The target is the FlgN protein from Clostridiaceae: MIEKLIYVFEKEKEALKILLNLLEQQHEYLTKEDVFALDAIVKKIENANKDVASLEMERRSITGEQSIREIVKNFGNENLDLLYREIQHLLHELKTQKDSNDILIRQGLGFTTQILDFINPSGKTPKTYNSYGKVKR

The starting binder is a nanobody, numbered sequentially along its chain: QVQLVESGGGLVRTGGSLRLSCAASGSSIGSSSMKWYRQAPGLQREWIATISRFRPPYYASSVEGRFTGSRENEETVYLYLNNLEPEDTAVYYCEVRDRETGVFYWGQGTQVTVSS

This is the structural model for those sequences.
Amino acid sequence: MIEKLIYVFEKEKEALKILLNLLEQQHEYLTKEDVFALDAIVKKIENANKDVASLEMERRSITGEQSIREIVKNFGNENLDLLYREIQHLLHELKTQKDSNDILIRQGLGFTTQILDFINPSGKTPKTYNSYGKVKR
Amino acid sequence: QVQLVESGGGLVRTGGSLRLSCAASGSSIGSSSMKWYRQAPGLQREWIATISRFRPPYYASSVEGRFTGSRENEETVYLYLNNLEPEDTAVYYCEVRDRETGVFYWGQGTQVTVSS
């Protein structure tokens, strides 16, 4: 039981590290406005998300709905504790990176939409500039 | 291919300070975070810090407040170790991912020994 959980956590750790790195690359491409690289990385991020989701399903099959923190504490295994703590930090890093990327994506979409409207005013691209995060309540 | 070289380790007394550095060469790392790990004798490798390009640095609770990371450029990071304790004795490694191949690289590590 503990050996299965350690194995799944190791795999999940590695999958989260890959996803984080891809989000970091996405951030770089967003800041450089590298449209071809942005287009190319979408599928890689999608596949990495699927890998993480699959490993979360496997983890849940072992732990059920029980508190992971309590399970880790109850085993008292140093390796499992270190893996759990690293995974928690990776999840926090992922959220921070994703939130930053989401801001840049919405800014880029607004800018791209304005450029497309300027070049081709009768085009099919809608103006969505007001929808990117300024609405309150 | 990425090569990593950690340096700056040594023998210090309790309460002492060291600056570790990690230099990457072979240059496909771009905006990849560089992570610091350590491994004490007989223990598993422990993540201790993440030094990113676009985010504030993150630290494990075991070192937060005592260790500070910084990034000099895309290829070089530092880890300042302050108020060192005997429990900090370990080989310190850095890790980075080559963004073209997707492979994670480690250096050979640098030994830190804290005497009581």
């Amino acid at each position: 039981m503990i050996e299965k959980l350690i194995y799944v956590f190791e795999k999940e750790k590695e999958a989260l590290k890959i996803l984080l790195n891809l989000l970091e690359q996405q951030h770089e491409y967003l800041t450089k406005e590298d449209v071809f690289a942005l287009d190319a990385i979408v599928k890689k991020i999608e596949n990495a998300n699927k890998d993480v989701a699959s490993l979360e399903m496997e983890r849940r099959s072992i732990t059920g709905e029980q508190s992971i923190r309590e399970i880790v504490k109850n085993f008292g295994n140093e390796n499992l504790d270190l893996l759990y703590r690293e995974i928690q930090h990776l999840l926090h890093e992922l959220k921070t990176q994703k939130d930053s990327n989401d801001i840049l994506i919405r800014q880029g979409l607004g800018f791209t939409t304005q450029i497309l409207d300027f070049i081709n005013p009768s085009g099919k691209t809608p103006k969505t500039y007001n929808s990117y995060g300024k609405v309150k309540r | 291919q990425v090569q990593l070289v950690e340096s700056g380790g040594g023998l210090v007394r309790t309460g002492g300070s060291l600056r570790l550095s990690c230099a990457a060469s072979g240059s496909s790392i771009g905006s990849s975070s560089m992570k610091w790990y350590r491994q004490a004798p007989g223990l598993q490798r422990e993540w201790i810090a993440t030094i990113s390009r676009f985010r504030p640095p993150y630290y494990a609770s075991s070192v937060e407040g005592r260790f500070t990371g910084s990034r000099e450029n895309e290829e070089t990071v530092y880890l300042y170790l302050n108020n060192l304790e005997p429990e900090d004795t370990a080989v310190y490694y850095c890790e980075v991912r080559d963004r073209e191949t997707g492979v994670f690289y480690w250096g050979q590590g640098t030994q830190v020994t804290v005497s009581s």

Every structure and every effect on binding described here is a computational prediction, not a measurement.

## Mutant 1

Would aspartate in place of the binder's Gly30 and serine in place of Glu95 hurt binding?

Prediction: Yes, badly, so the starting design remains the incumbent. CDR3's Glu95 forms a salt bridge with target Lys17, and CDR1's Gly30 grazes target Glu28. The mutant cannot be placed reliably. Serine may fall short of the lysine, and aspartate may repel the glutamate.

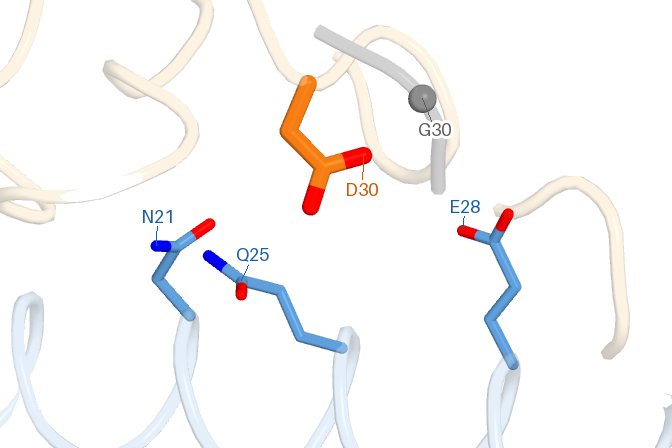
Aspartate (orange) in place of Gly30 (gray), with target Asn21, Gln25 and Glu28 (blue). Only one of the repeated predictions is pictured each time, with dashes for its possible hydrogen bonds; the text counts only contacts that most of the models share.

## Mutant 2

With serine in place of Tyr58 and arginine in place of Phe104, would the binder lose grip?

Prediction: Yes, its grip should loosen sharply. CDR2's Tyr58 hydrogen-bonds to target His92 and Thr96, while CDR3's Phe104 rests against target Lys17 and Ile18. No trustworthy complex emerges. Arginine may repel that lysine, though neither mutation is tested alone.

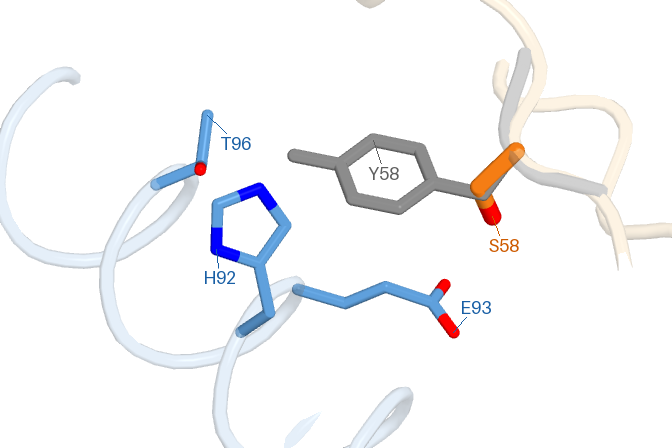
Serine in place of Tyr58, overlaid on the incumbent's pose, with target His92, Glu93 and Thr96.

## Mutant 3

If the binder carried asparagine in place of Arg99, would binding get stronger?

Prediction: Yes, it should, and this becomes the incumbent. The CDR3 residue trades its salt bridge with target Glu28 for hydrogen bonds to target Asn21 and Gln25. Binder Arg53 takes over the bridge, so the amide apparently adds polar contacts at little cost.

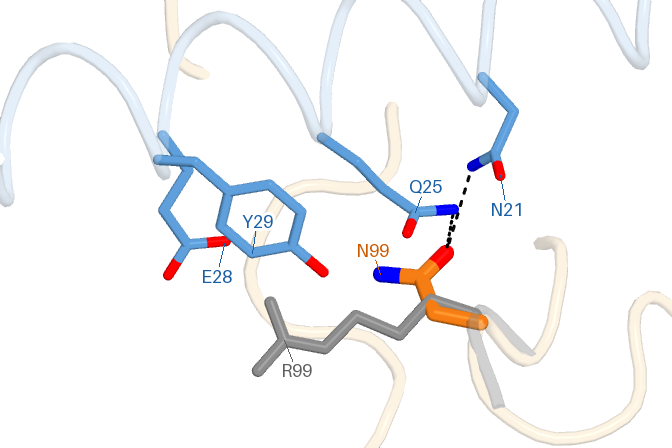
Asparagine in place of Arg99, with target Asn21, Gln25 and Glu28.

## Mutant 4

Is affinity likely to rise or fall with tyrosine in place of Gly30, valine in place of Tyr58 and methionine in place of Arg97?

Prediction: Likely to rise, and all three are kept. CDR3's Met97 gives up a hydrogen bond to target Asn21 but lies against both it and Ile18, plausibly suiting that hydrophobic spot. Val58 retains contact only with target Glu93, and Tyr30 finds no steady partner. The credit cannot be divided.

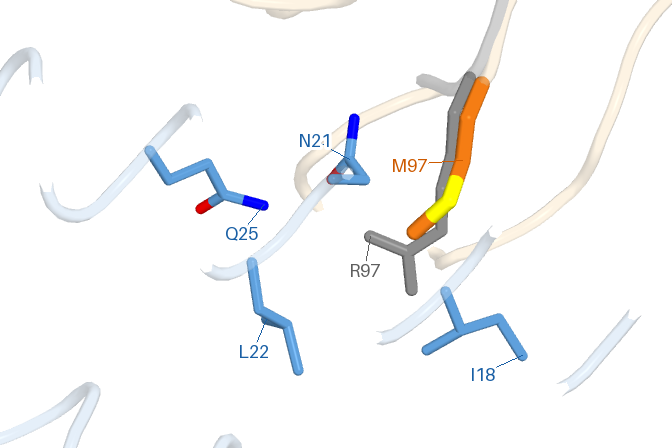
Methionine in place of Arg97, with target Ile18 and Asn21.

## Mutant 5

Would asparagine in place of Tyr59 hurt how the binder sticks?

Prediction: No, likely no real effect, and the incumbent stays. Either CDR2 side chain only brushes target His89, which may explain the indifference.

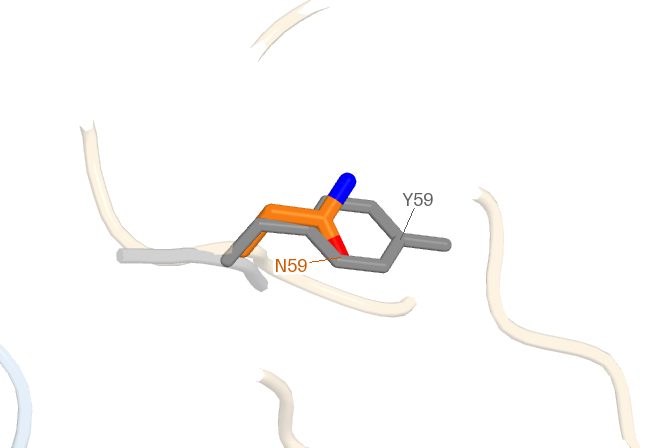
Asparagine in place of Tyr59, with no target residue close enough to draw.

## Mutant 6

Would the binder lose grip with glycine in place of Val58 and glutamine in place of Gly102?

Prediction: No, its grip should tighten, and both carry forward. Position 58 lets go of target Glu93, and CDR3's Gln102 merely skims target Ile18 and Leu22. The benefit may be indirect: binder Met97 now reaches target Lys17, and Asn99 gains a backbone hydrogen bond with target Gln25.

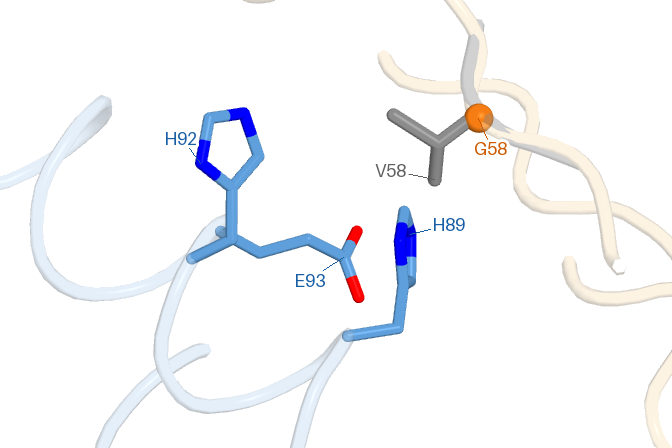
Glycine in place of Val58, with target His89, His92 and Glu93.

## Mutant 7

Would binding strengthen with threonine in place of Ser33, phenylalanine in place of Arg55 and tyrosine in place of Asn99?

Prediction: No, it should weaken greatly. CDR2's Arg55 forms salt bridges with target Glu24 and Glu93, which phenylalanine cannot do. Binder Ser33 and Asn99 also supply hydrogen bonds, and with no credible complex to inspect, any of the three mutations could be responsible.

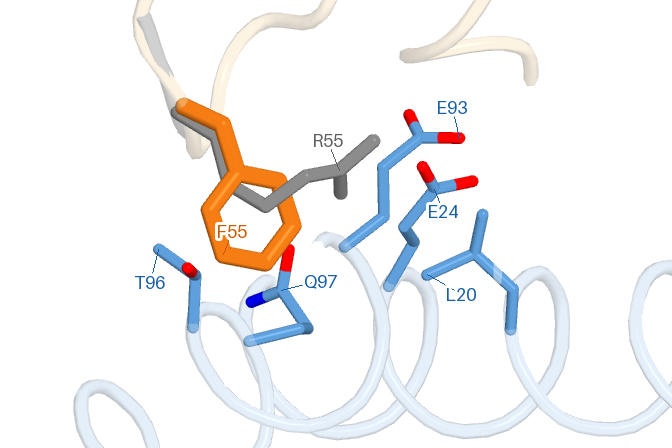
Phenylalanine in place of Arg55, overlaid on the incumbent's pose, with target Glu24 and Glu93.

## Mutant 8

Is the binder likely to gain or lose affinity with aspartate in place of Ser31, glycine in place of Arg53 and aspartate in place of Glu95?

Prediction: Likely to lose a great deal. The binding arrangement becomes uncertain. Target Glu28 loses its partner, binder Arg53, and may be repelled by an acid where Ser31 touched it. The shorter Asp95 may also struggle to reach target Lys17.

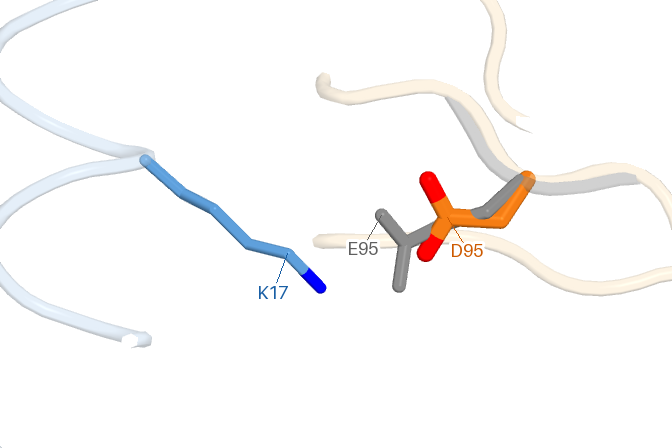
Aspartate in place of Glu95, overlaid on the incumbent's pose, with target Lys17.

## Mutant 9

Would proline in place of Tyr30 and tyrosine in place of Phe104 hurt binding?

Prediction: No, little change is expected, and neither is kept. Proline drops the contact Tyr30 has by now made with target Glu28, while the new ring at 104 leans on target Lys17 like the old one.

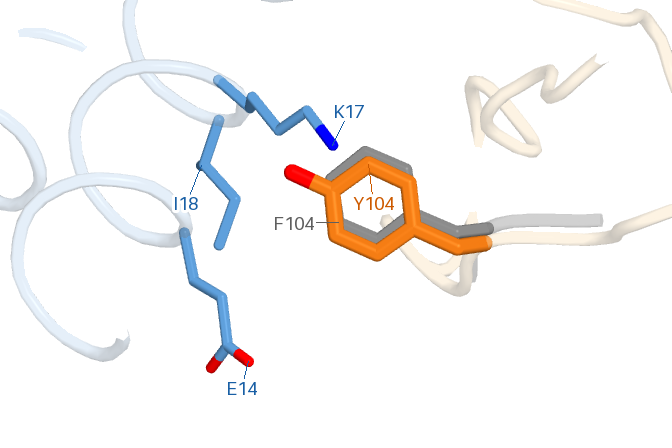
Tyrosine in place of Phe104, with target Glu14, Lys17 and Ile18.

## Mutant 10

With leucine in place of Phe54, would the binder's grip loosen?

Prediction: No, it should hold, leaving the incumbent unchanged. In CDR2, phenylalanine covers target Glu24, His27 and Glu28. Leucine meets only the histidine, suggesting that covering the acids adds little.

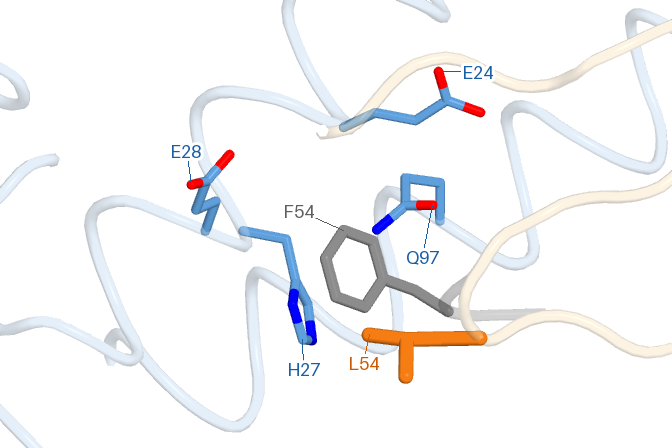
Leucine in place of Phe54, with target Glu24, His27 and Glu28.

## Mutant 11

If the binder carried proline in place of Thr50 and glutamate in place of Arg55, would it bind more strongly?

Prediction: No, binding should be far weaker. Both CDR2 positions lose steady contact with the target, including its Glu93, and the binder shifts. Glutamate probably repels the acids that arginine paired with, and proline may distort the backbone.

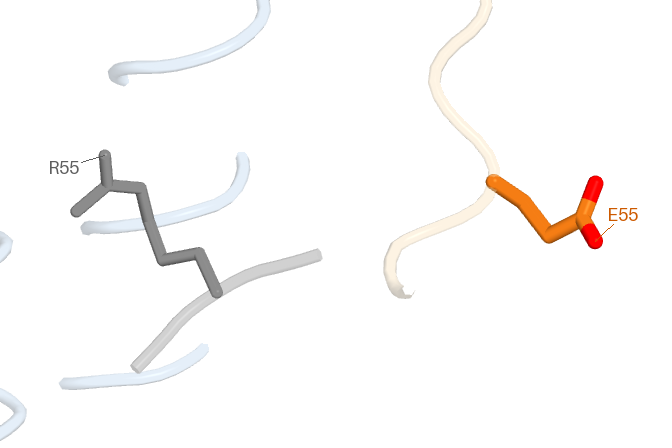
Glutamate in place of Arg55, with the incumbent overlaid on the new pose and no target residue close enough to draw.

## Mutant 12

Is affinity likely to rise or fall with histidine in place of Phe54 and threonine in place of Phe104?

Prediction: Likely to rise, making a new incumbent. His54 keeps only target His27, and Thr104 leaves target Lys17, just grazing Glu14. The gain may come from elsewhere: binder Gln102 now settles against target Ile18 and hydrogen-bonds to target Asn21, while Ser31 meets target Gln25.

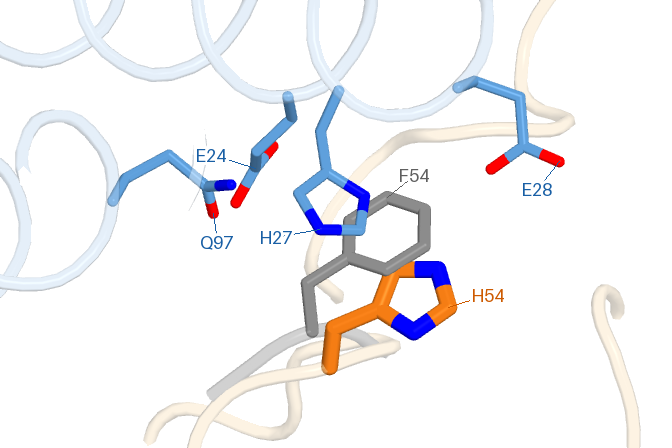
Histidine in place of Phe54, with target Glu24, His27 and Glu28.

## Mutant 13

Would proline in place of Arg55 and serine in place of Gly58 hurt binding?

Prediction: Yes, they are predicted to hurt. Proline touches only target Thr96, giving up both salt bridges and a hydrogen bond to target Gln97. Ser58 hardly reaches target Glu93 and apparently cannot compensate.

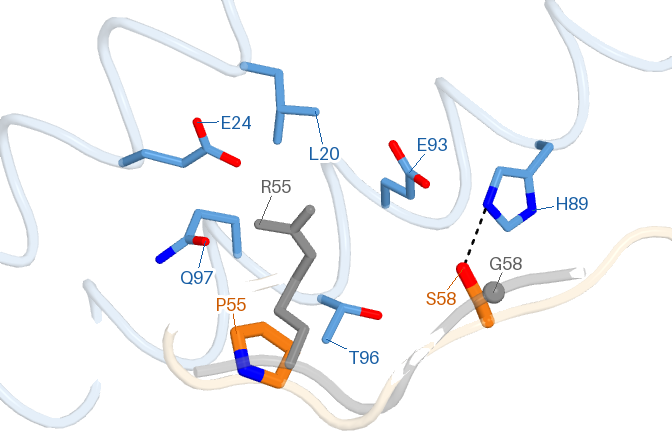
Proline in place of Arg55 and serine in place of Gly58, with target Glu24, Glu93 and Thr96.

## Mutant 14

Would the binder lose grip with lysine in place of Tyr30, glutamine in place of Glu95 and asparagine in place of Asp98?

Prediction: No, its grip should stay similar, and the incumbent stands. Gln95 replaces the salt bridge to target Lys17 with a hydrogen bond, suggesting that reach matters more than charge here. Position 30 loses target Glu28, and CDR3's position 98 remains peripheral.

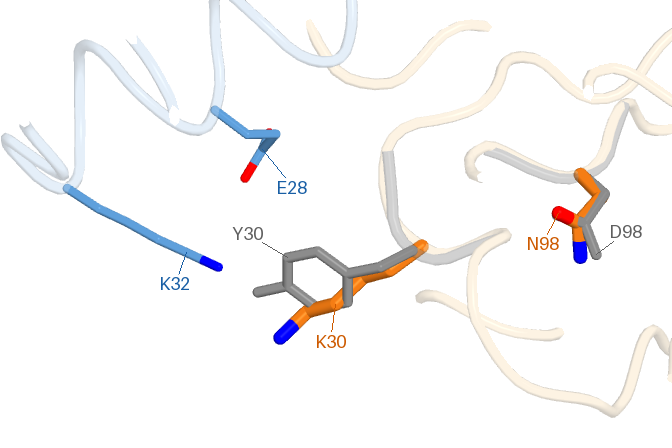
Lysine in place of Tyr30 and asparagine in place of Asp98, with target Glu28 and Lys32.

## Mutant 15

Would binding strengthen with glycine in place of Ser52, tyrosine in place of Arg55 and leucine in place of Asn99?

Prediction: No, a large loss is expected. Tyrosine fills arginine's site and hydrogen-bonds to target Glu24, but its lack of charge probably costs it. Leu99 also forfeits the backbone hydrogen bond with target Gln25, while CDR2's position 52 stays marginal.

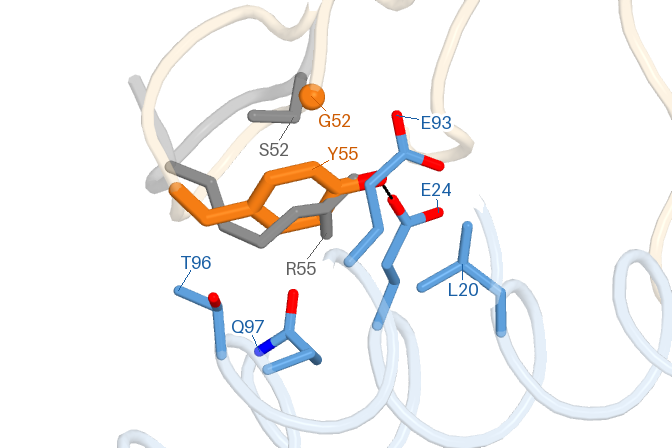
Tyrosine in place of Arg55 and glycine in place of Ser52, with target Glu24 and Glu93.

## Mutant 16

Is the binder likely to gain or lose affinity with glutamate in place of Asp98?

Prediction: Likely neither, so aspartate stays. Both acids only skim target Asn21, and the extra length seems to offer little.

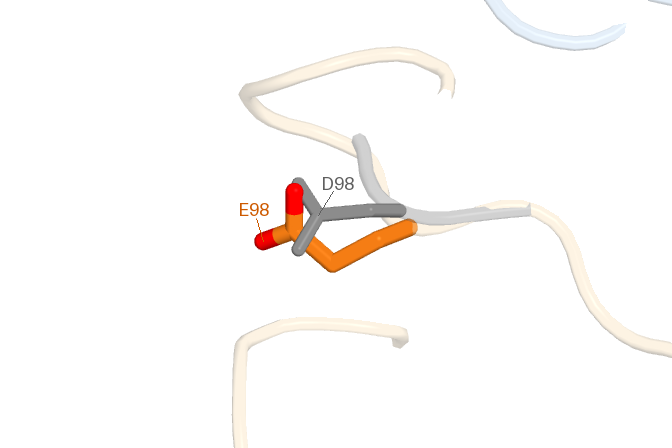
Glutamate in place of Asp98, with no target residue close enough to draw.

## Mutant 17

Would valine in place of Ser31 hurt how the binder sticks?

Prediction: No, probably no real effect, and it is not adopted. Valine extends this CDR1 contact from target Gln25 to Glu24 and Glu28, but binder Arg53 loses its salt bridge, perhaps cancelling the gain.

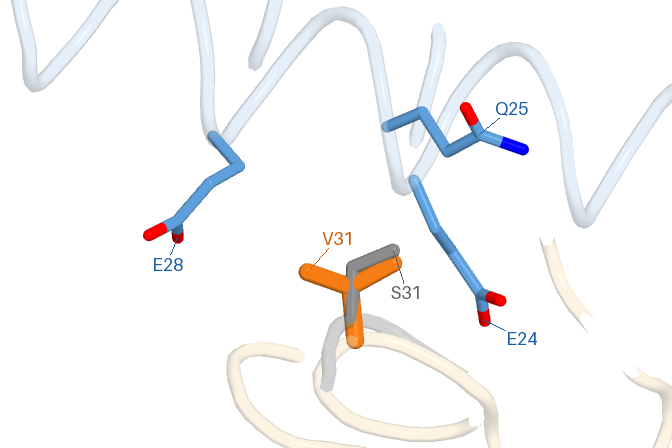
Valine in place of Ser31, with target Glu24, Gln25 and Glu28.

## Mutant 18

Would the binder lose grip with tyrosine in place of Ser32, arginine in place of His54 and phenylalanine in place of Arg55?

Prediction: Yes, its grip should loosen. Phe55 lies against target Thr96, Gln97 and Ser100 without either salt bridge. Arg54 hydrogen-bonds to target His27, and CDR1's position 32 switches its hydrogen bond from target Asn21 to Glu28, apparently too little to compensate.

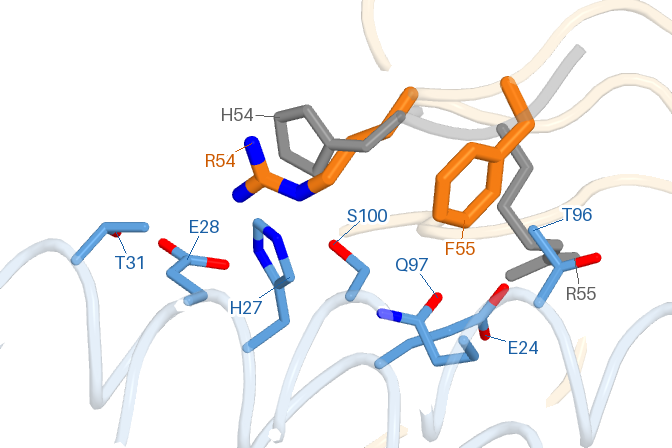
Phenylalanine in place of Arg55 and arginine in place of His54, with target His27, Thr96 and Gln97.

## What the target wants

The best design is mutant 12, predicted to bind far better than the start: QVQLVESGGGLVRTGGSLRLSCAASGSSIYSSSMKWYRQAPGLQREWIATISRHRPPGYASSVEGRFTGSRENEETVYLYLNNLEPEDTAVYYCEVMDNETQVTYWGQGTQVTVSS

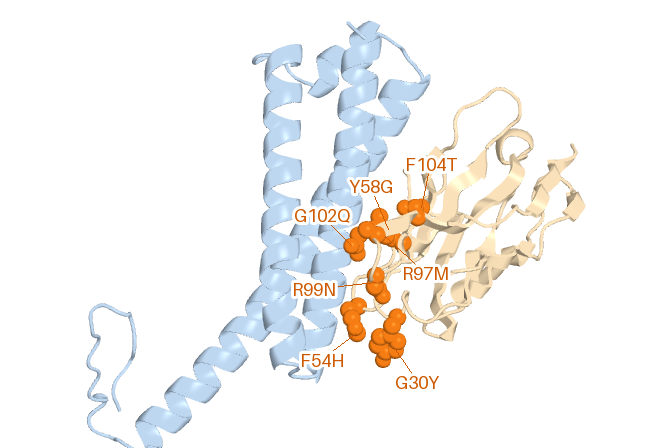
The final complex, with the target pale blue, the binder pale orange and mutated side chains as orange spheres.

This binder carries Tyr30, His54, Gly58, Met97, Asn99, Gln102 and Thr104 as its mutations. The predictions most consistently favor keeping its Arg55 between target Glu24 and Glu93. Every mutant replacing it fares worse, although each includes other mutations. Binder Ser33 and Lys35 engage the same acids, while framework Tyr37 and Trp47 rest on target Glu86.

In CDR3, the predictions favor a long polar side chain at 95 for target Lys17 and asparagine at 99 beside target Gln25. Methionine at 97 and glutamine at 102, both against target Ile18 and Asn21, belong to favored combinations. Phenylalanine or tyrosine appears unnecessary at binder positions 54, 58 and 104. With less certainty, because the mutations come in groups, the predictions discourage shortening 95, placing acids at 30 or 31 near target Glu28, and putting arginine at 104 beside target Lys17.